Shaping a minibinder against Asp3

Our target is Asp3, a protein of the accessory Sec system, from Lachnospiraceae. The sequence used here may be just one domain of it.

Target sequence: MTGEKWTIYWNEYSSDTYLYGSEIWYHGKTDVEFQNMLMPPGTVIKQWHSKTNYQAQRIEPALPMIDGESEYRVTVAIDCQEGEAWMVRLLFFDKYDVEAGSVIIREGVSVFQCPLKTYSYRMQLINGGMTRFHFHSIVIEEIEYEPEVEEETKRRWWKRKSGKKKASGKLDDKKSEKGMNPGKKDCK

We begin with a helical minibinder of 85 residues: DEMAIRRLWRALLKEARKYPGNQEIPNLIYDFRDALYELMADPNDRGVARELYRIAERLRRAMRRDRKAQRLIERIMRLLRRYLQ

This is the structural model for those sequences.
Amino acid sequence: MTGEKWTIYWNEYSSDTYLYGSEIWYHGKTDVEFQNMLMPPGTVIKQWHSKTNYQAQRIEPALPMIDGESEYRVTVAIDCQEGEAWMVRLLFFDKYDVEAGSVIIREGVSVFQCPLKTYSYRMQLINGGMTRFHFHSIVIEEIEYEPEVEEETKRRWWKRKSGKKKASGKLDDKKSEKGMNPGKKDCK
Amino acid sequence: DEMAIRRLWRALLKEARKYPGNQEIPNLIYDFRDALYELMADPNDRGVARELYRIAERLRRAMRRDRKAQRLIERIMRLLRRYLQ
Repeated sequence: MTGEKWTIYWNEYSSDTYLYGSEIWYHGKTDVEFQNMLMPPGTVIKQWHSKTNYQAQRIEPALPMIDGESEYRVTVAIDCQEGEAWMVRLLFFDKYDVEAGSVIIREGVSVFQCPLKTYSYRMQLINGGMTRFHFHSIVIEEIEYEPEVEEETKRRWWKRKSGKKKASGKLDDKKSEKGMNPGKKDCK
Repeated sequence: DEMAIRRLWRALLKEARKYPGNQEIPNLIYDFRDALYELMADPNDRGVARELYRIAERLRRAMRRDRKAQRLIERIMRLLRRYLQ
């Protein structure tokens, strides 16, 4: 069972793109070709945000609002050369813009669980050794499940204030890893 | 009742996604969730209760033209009042 779905495209706002030594061909909304022969691995190539200062910047957020403890399937459509790699990093922030968690996605389809205290997040395309690639899209899909046996874990949201929740997001995630909930197929 | 409030809040979040240009709404939605969480964990915290009602009122005003959002907020507050008894 799937819920709402959002397709994230490359946009042309340069403040979120690594431009130093980069060549970019905008073939269309669904096909942006990027080349940089000098870009080291680990470079953040592009970033998308879930919140912006719309009143000051007149830019709507590229990423949807998401719910803490809910699961989402991410499908990454990038064509690169054999042996080259990318990573997609999600950084989650709490009410005070302090990092509440992070996720690294290295596979074309992955599932992540949004940290409990999330107010905003960023999505980063990170160079893992590419010099030239075509970016098509990243799709985020909400996964809806019937309530299940793990009620105690899902009720952490409601119980943490009675326990002394001083230690922040790290302890919020005692399950350590939700594991891959098999989004297998996603972007078509 | 906790699960019911959670489900209603999630429905309210889905309604809030319709207003990406209003940055007040996301903060209010998450503040609402946090206040609900705090009050249910400590029902006698009058300060949190006051803050919760203030947040709910601000949400009603921010989403005043969204009748579904208004109904969702009212249902959450109704269930919460019963939970605190």

The site on Asp3 centres on a loop carrying Met65, Ile66 and Asp67. Around it lie the acidic Glu4 and Glu142, the aromatic Tyr119 and a loop containing Thr52. The binder covers this surface with its first two helices.

Nothing here is measured: the structures are computed, and we infer each substitution's effect from how a model rates the predicted interface. Every step modifies the best design so far, the parent sequence, and is compared with it. Substitutions are always in the binder.

1. We start with histidine in place of Leu13 and methionine in place of Arg17, and predicted binding is far weaker. In the parent, Leu13 rests against the target's Met65 and Asp67. Arg17 forms salt bridges with Asp3's Glu4 and Glu142, lies against Trp6 and Met65, and hydrogen-bonds to the Met65 backbone. The variant cannot be placed with confidence, so we have no new contacts to read. Losing both a hydrophobic contact and a charged anchor is a plausible cause, though we cannot divide the blame.

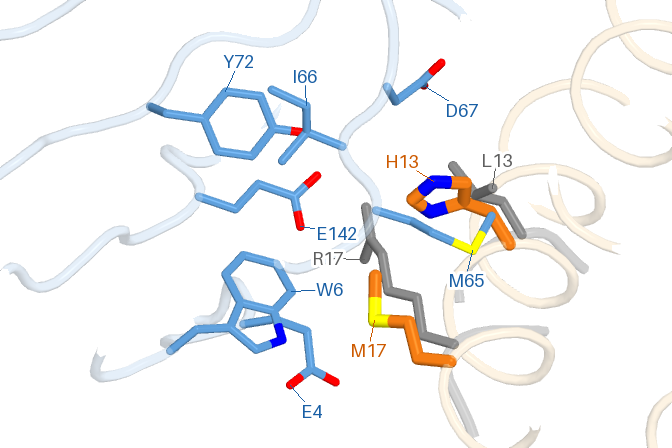
Histidine for Leu13 and methionine for Arg17 near the target's Glu4, Met65, Asp67 and Glu142, with old side chains gray, new ones orange and target residues blue. Throughout, dashed lines are the polar contacts of just the one model drawn; the text follows the consensus of the predictions, so the two can differ.

2. Valine in place of Leu13, with tryptophan in place of Glu38, underperforms in silico. The shorter valine only grazes the target's Met65. Trp38 reaches the target's Lys161 and Lys165, where glutamate had no lasting contact, and the binder shifts. Thinner packing at position 13 may outweigh that addition.

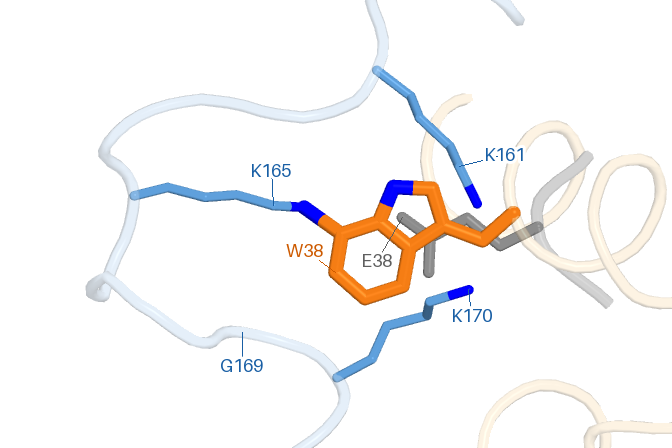
Tryptophan for Glu38 near the target's Lys161 and Lys165, with the old binder overlaid on the new pose.

3. Isoleucine in place of Arg10 and glutamate in place of Lys14 bring a large predicted loss. Arg10 had salt bridges to the target's Asp67 and Glu142 and a hydrogen bond to Ser70; isoleucine merely brushes Asp67. Lys14 was only loosely engaged, but glutamate there puts a negative charge beside the target's Glu4. Together they make the helix less positive, which probably suits this acidic surface poorly.

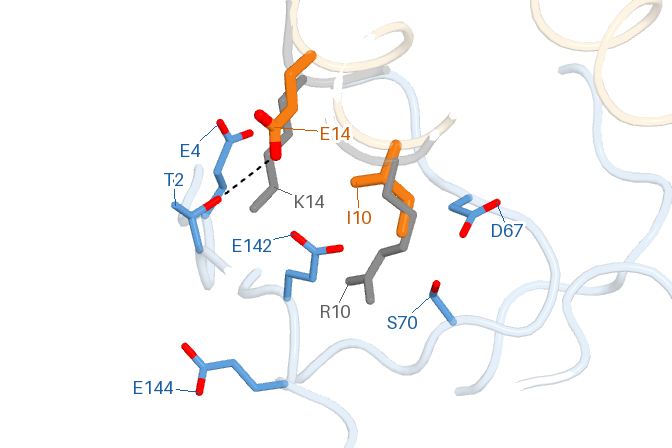
Isoleucine for Arg10 and glutamate for Lys14, with the target's Glu4, Asp67, Ser70 and Glu142.

4. Leucine in place of Glu2, with asparagine in place of Tyr30, is predicted to be harmless. Position 2 has little contact either way. Asn30 still touches the target's Tyr119, but gives up tyrosine's packing on Met65 and its hydrogen bond to the Ile66 backbone. Elsewhere, the binder's Arg6 gains a salt bridge to the target's Glu69, and its Arg33 bonds to the Thr118 backbone, perhaps compensating. We keep the starting design.

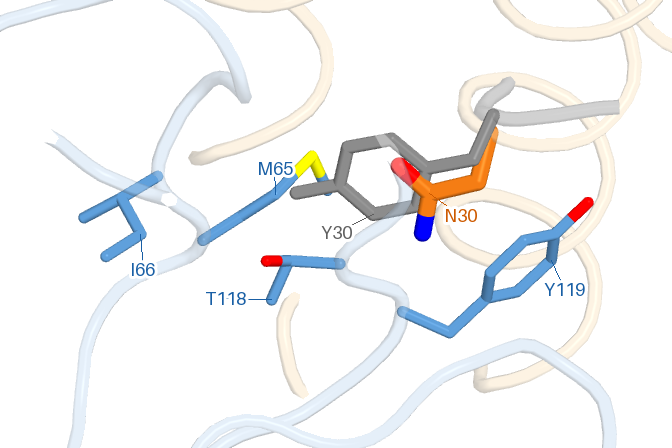
Asparagine for Tyr30, beside the target's Met65, Ile66 and Tyr119.

5. With phenylalanine in place of Trp9 and glutamate in place of Gln23, predicted binding is stronger. The smaller ring at position 9 nearly loses touch with the target's Asp67. Gln23 lay against the target's Thr52; in the shifted pose, Glu23 lies against Tyr54 and hydrogen-bonds to its backbone. A carboxylate is a good hydrogen-bond acceptor, so this may be the useful change, but the two are not tested apart. Both enter the parent sequence.

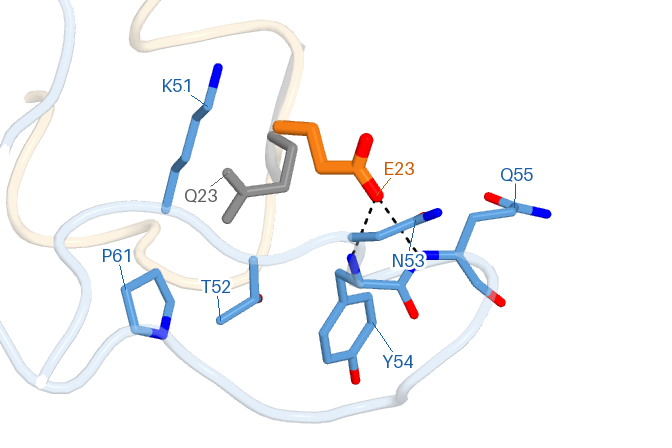
Glutamate for Gln23, near the target's Thr52 and Tyr54.

6. Asparagine in place of Tyr30, now alone, is predicted to be very harmful. Again the contact with the target's Tyr119 survives, while those with Met65 and the Ile66 backbone go. The binder moves, and its Ala16 also leaves Met65. Asparagine seems too short to span this surface as tyrosine does. Since step 4 tolerated it, the cost evidently depends on the surrounding sequence and pose.

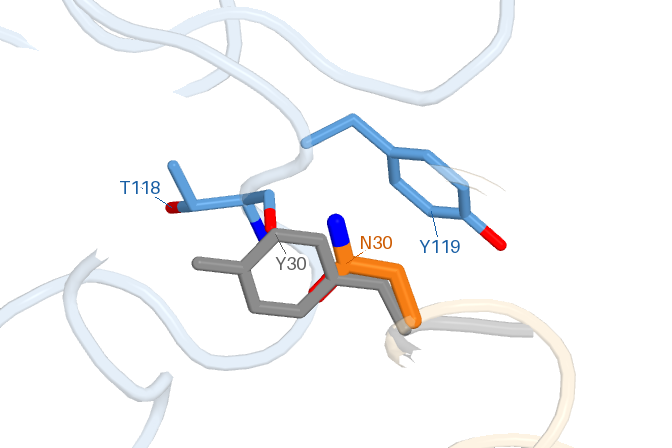
Asparagine for Tyr30 near the target's Thr118 and Tyr119, with the old binder superimposed on the new pose.

7. Arginine in place of Phe9, with alanine in place of Val48, outperforms the parent in silico. Where phenylalanine hardly reached the target's Asp67, arginine forms a salt bridge. The pose adjusts, and the binder's Lys14 pairs with the target's Glu142. Position 48, in the third helix, has no regular target contact before or after, so the new charge is the likelier explanation, though it is not isolated. We carry both forward.

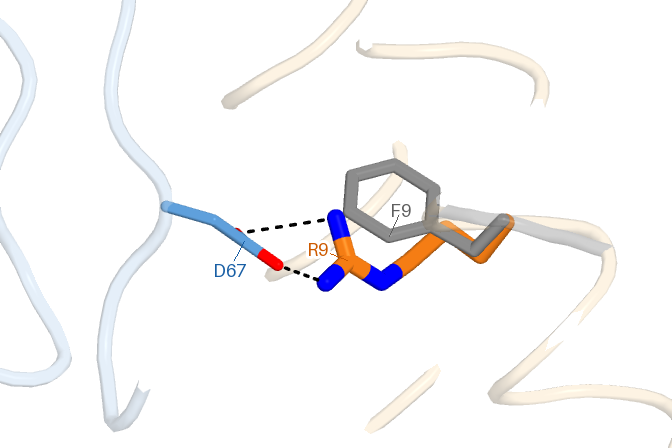
Arginine for Phe9 beside the target's Asp67, with the old binder overlaid on the new pose.

8. Tryptophan in place of Arg9 and asparagine in place of Tyr30 give a predicted loss. The salt bridge to the target's Asp67 reverts to simple packing, and position 30 once more lets go of Met65 and Ile66. The binder's Arg7 and Arg10 find new acidic partners, apparently without making up the difference. Either substitution could contribute.

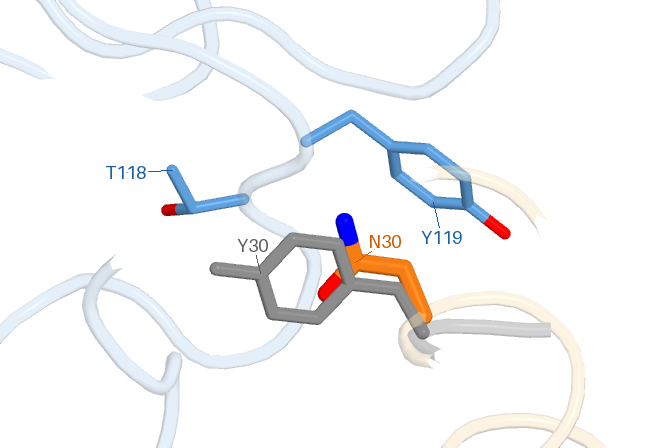
Asparagine for Tyr30 by the target's Thr118 and Tyr119, with the old binder placed over the new pose.

9. Phenylalanine in place of Leu13, with leucine in place of Pro20, leaves predicted binding about level. Phe13 keeps the target's Met65 and Asp67 and adds Ile66, while position 20 moves from the target's Glu60 to Pro61 and Met65. However, the binder's Ala16 and Arg17 stop packing against Met65. This looks like an exchange of contacts, with room for a larger hydrophobic residue at position 13. The parent stays.

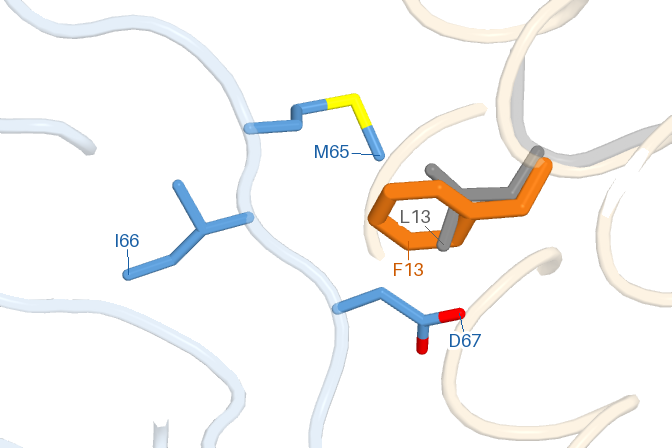
Phenylalanine for Leu13 with the target's Met65, Ile66 and Asp67, the old binder overlaid on the new pose.

10. Leucine in place of Gly21 makes no real difference in silico. This loop glycine just skims the target's Tyr54, and leucine finds no stable partner. Some contacts elsewhere slip as the binder moves, and the added bulk appears to buy nothing.

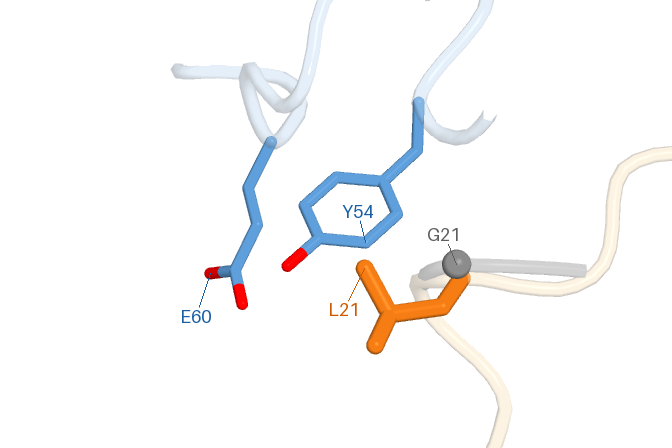
Leucine for Gly21, near the target's Tyr54 and Glu60.

11. Tyrosine in place of Arg6 is predicted to be neutral. In this parent, Arg6 has no consistent target contact. Tyrosine lies against the target's Lys154 and hydrogen-bonds to it, and the binder's Arg10 gains salt bridges to Glu142 and Glu150. The contacts do not explain why no gain follows, and we keep arginine.

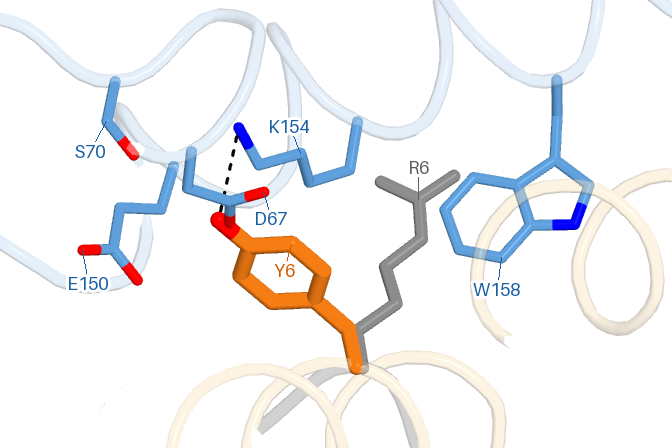
Tyrosine for Arg6, with the target's Glu150, Lys154 and Trp158.

12. Predicted binding is weaker with lysine in place of Tyr37 and histidine in place of Ala41. Neither original residue holds the target steadily in this parent. Lys37 gains a salt bridge to the target's Glu69 and touches Leu116, while His41 grazes Trp157. But the binder shifts, its Lys14 and Arg17 both lose the target's Glu142, and its Ala16 leaves Met65. New contacts at the edge may be costing better ones at the centre.

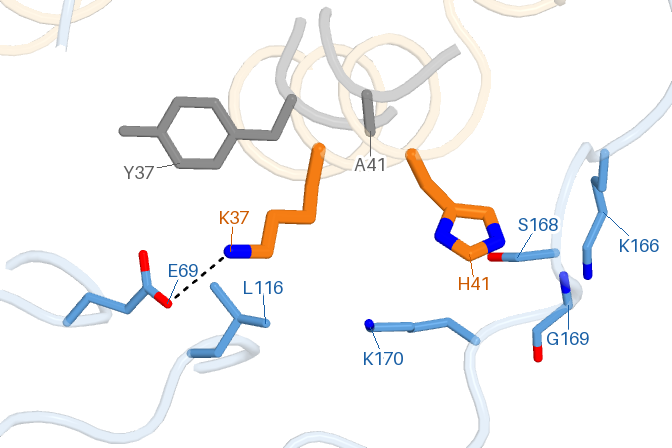
Lysine for Tyr37 and histidine for Ala41 with the target's Glu69 and Leu116, the old binder superimposed on the new pose.

13. Valine in place of Met3 and histidine in place of Arg33 are predicted to be harmful. Position 3 has little contact in either form. Arg33, however, had a salt bridge to the target's Asp67 and hydrogen bonds to the backbone of Leu116 and Thr118. Histidine, shorter and mostly uncharged, makes only glancing contacts, which makes it the likelier source of the loss.

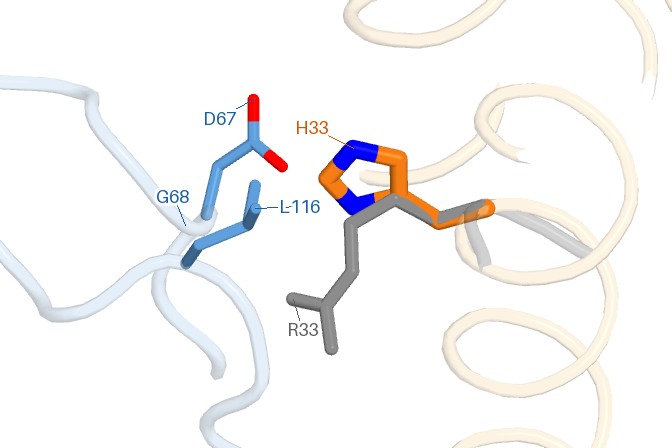
Histidine for Arg33 near the target's Asp67, Gly68 and Leu116, with the old binder overlaid on the new pose.

14. Lysine in place of Pro26 yields a predicted gain. Like proline, it lies against the target's Met65, but it also hydrogen-bonds to the backbone of Ser50. Lysine plausibly serves twice here, packing with its hydrocarbon stem and bonding with its amino tip. In the new pose, the binder's Glu23 adds contact with the target's Lys51 and hydrogen bonds to Thr52. This becomes the parent sequence.

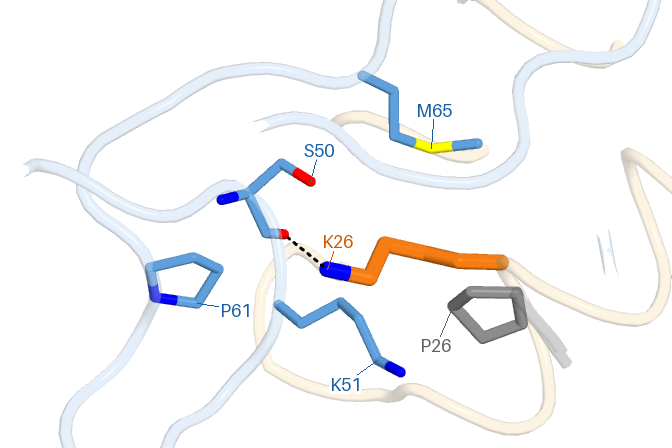
Lysine for Pro26, with the target's Ser50, Lys51 and Met65.

15. Lysine in place of Arg10 is predicted to be harmless. Arginine by now pairs with the target's Glu151, whereas lysine only brushes Asp67 and Glu69. That particular salt bridge seems dispensable, at least while the positive charge remains. We retain arginine.

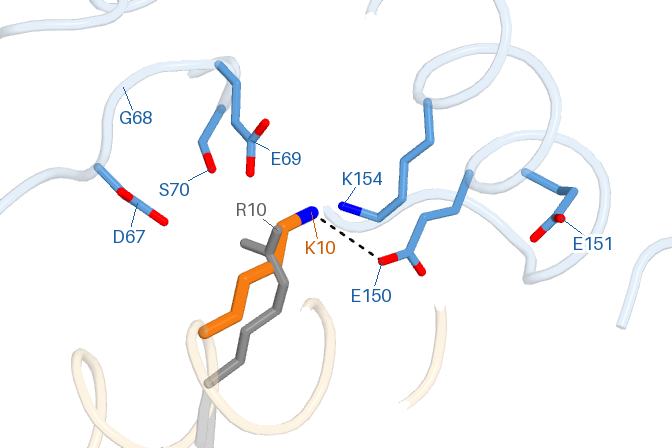
Lysine for Arg10, near the target's Asp67, Glu69 and Glu151.

16. With glutamine in place of Arg6, predicted binding is essentially unchanged. Arg6 sits against the target's Arg155, close to a like charge, and glutamine has no lasting contact. Any relief from repulsion may be offset by lost packing, or this position may simply matter little. The parent stands.

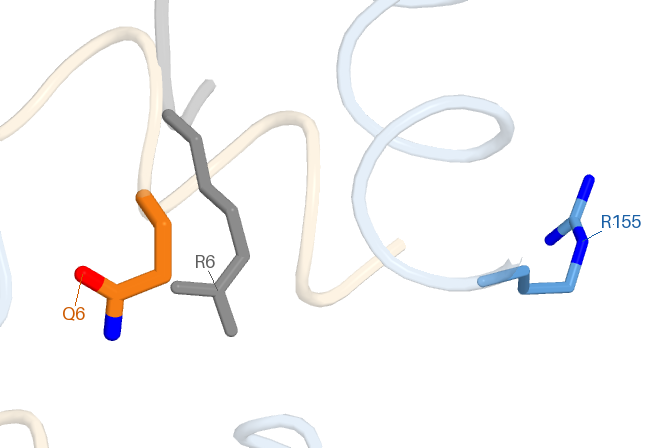
Glutamine for Arg6, beside the target's Arg155.

The best design is therefore the one from step 14. It has arginine in place of Trp9, glutamate in place of Gln23, lysine in place of Pro26 and alanine in place of Val48. It far outperforms the start in silico, with a confidently predicted interface, although whether it really binds is unknown.

Final sequence: DEMAIRRLRRALLKEARKYPGNEEIKNLIYDFRDALYELMADPNDRGAARELYRIAERLRRAMRRDRKAQRLIERIMRLLRRYLQ

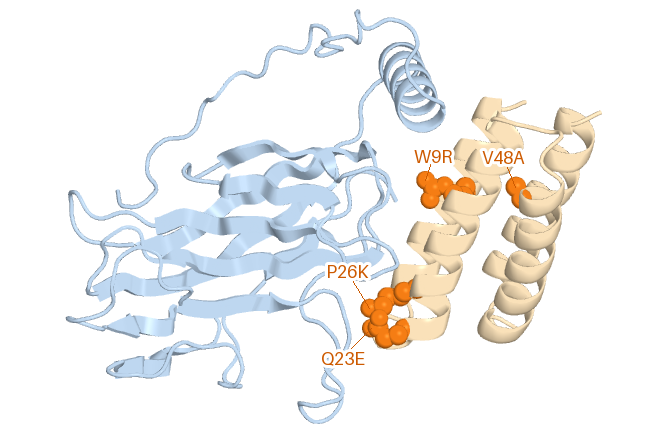
The final complex, with the target pale blue, the binder pale orange and side chains that differ from the start as orange spheres.

So what does Asp3 want? The predictions favor a hydrophobic cover over its Met65, supplied by the binder's Leu13, Ala16, Ile29 and Tyr30, with a sizeable nonpolar side chain at position 13 and tyrosine's reach at position 30. Around that, they favor long, positive side chains: binder arginines 9 and 33 facing the target's Asp67, and Arg17 facing Glu4 and Glu142. Toward the target's loop from Ser50 to Tyr54, they favor hydrogen-bonding partners, the binder's Glu23 and Lys26. The binder's Asp31 and Asp34 hold the target's Tyr119 in the model, though neither is varied here.

Binder positions 6 and 21 tolerate the changes tried, and position 10 accepts either arginine or lysine. The predictions argue against shrinking positions 13 or 30, removing positive charge opposite the acidic patch, or placing an acid near the target's Glu4, although much of that evidence comes from paired substitutions. Extra contacts at the rim bring no predicted gain in these steps when the centre loosens to accommodate them.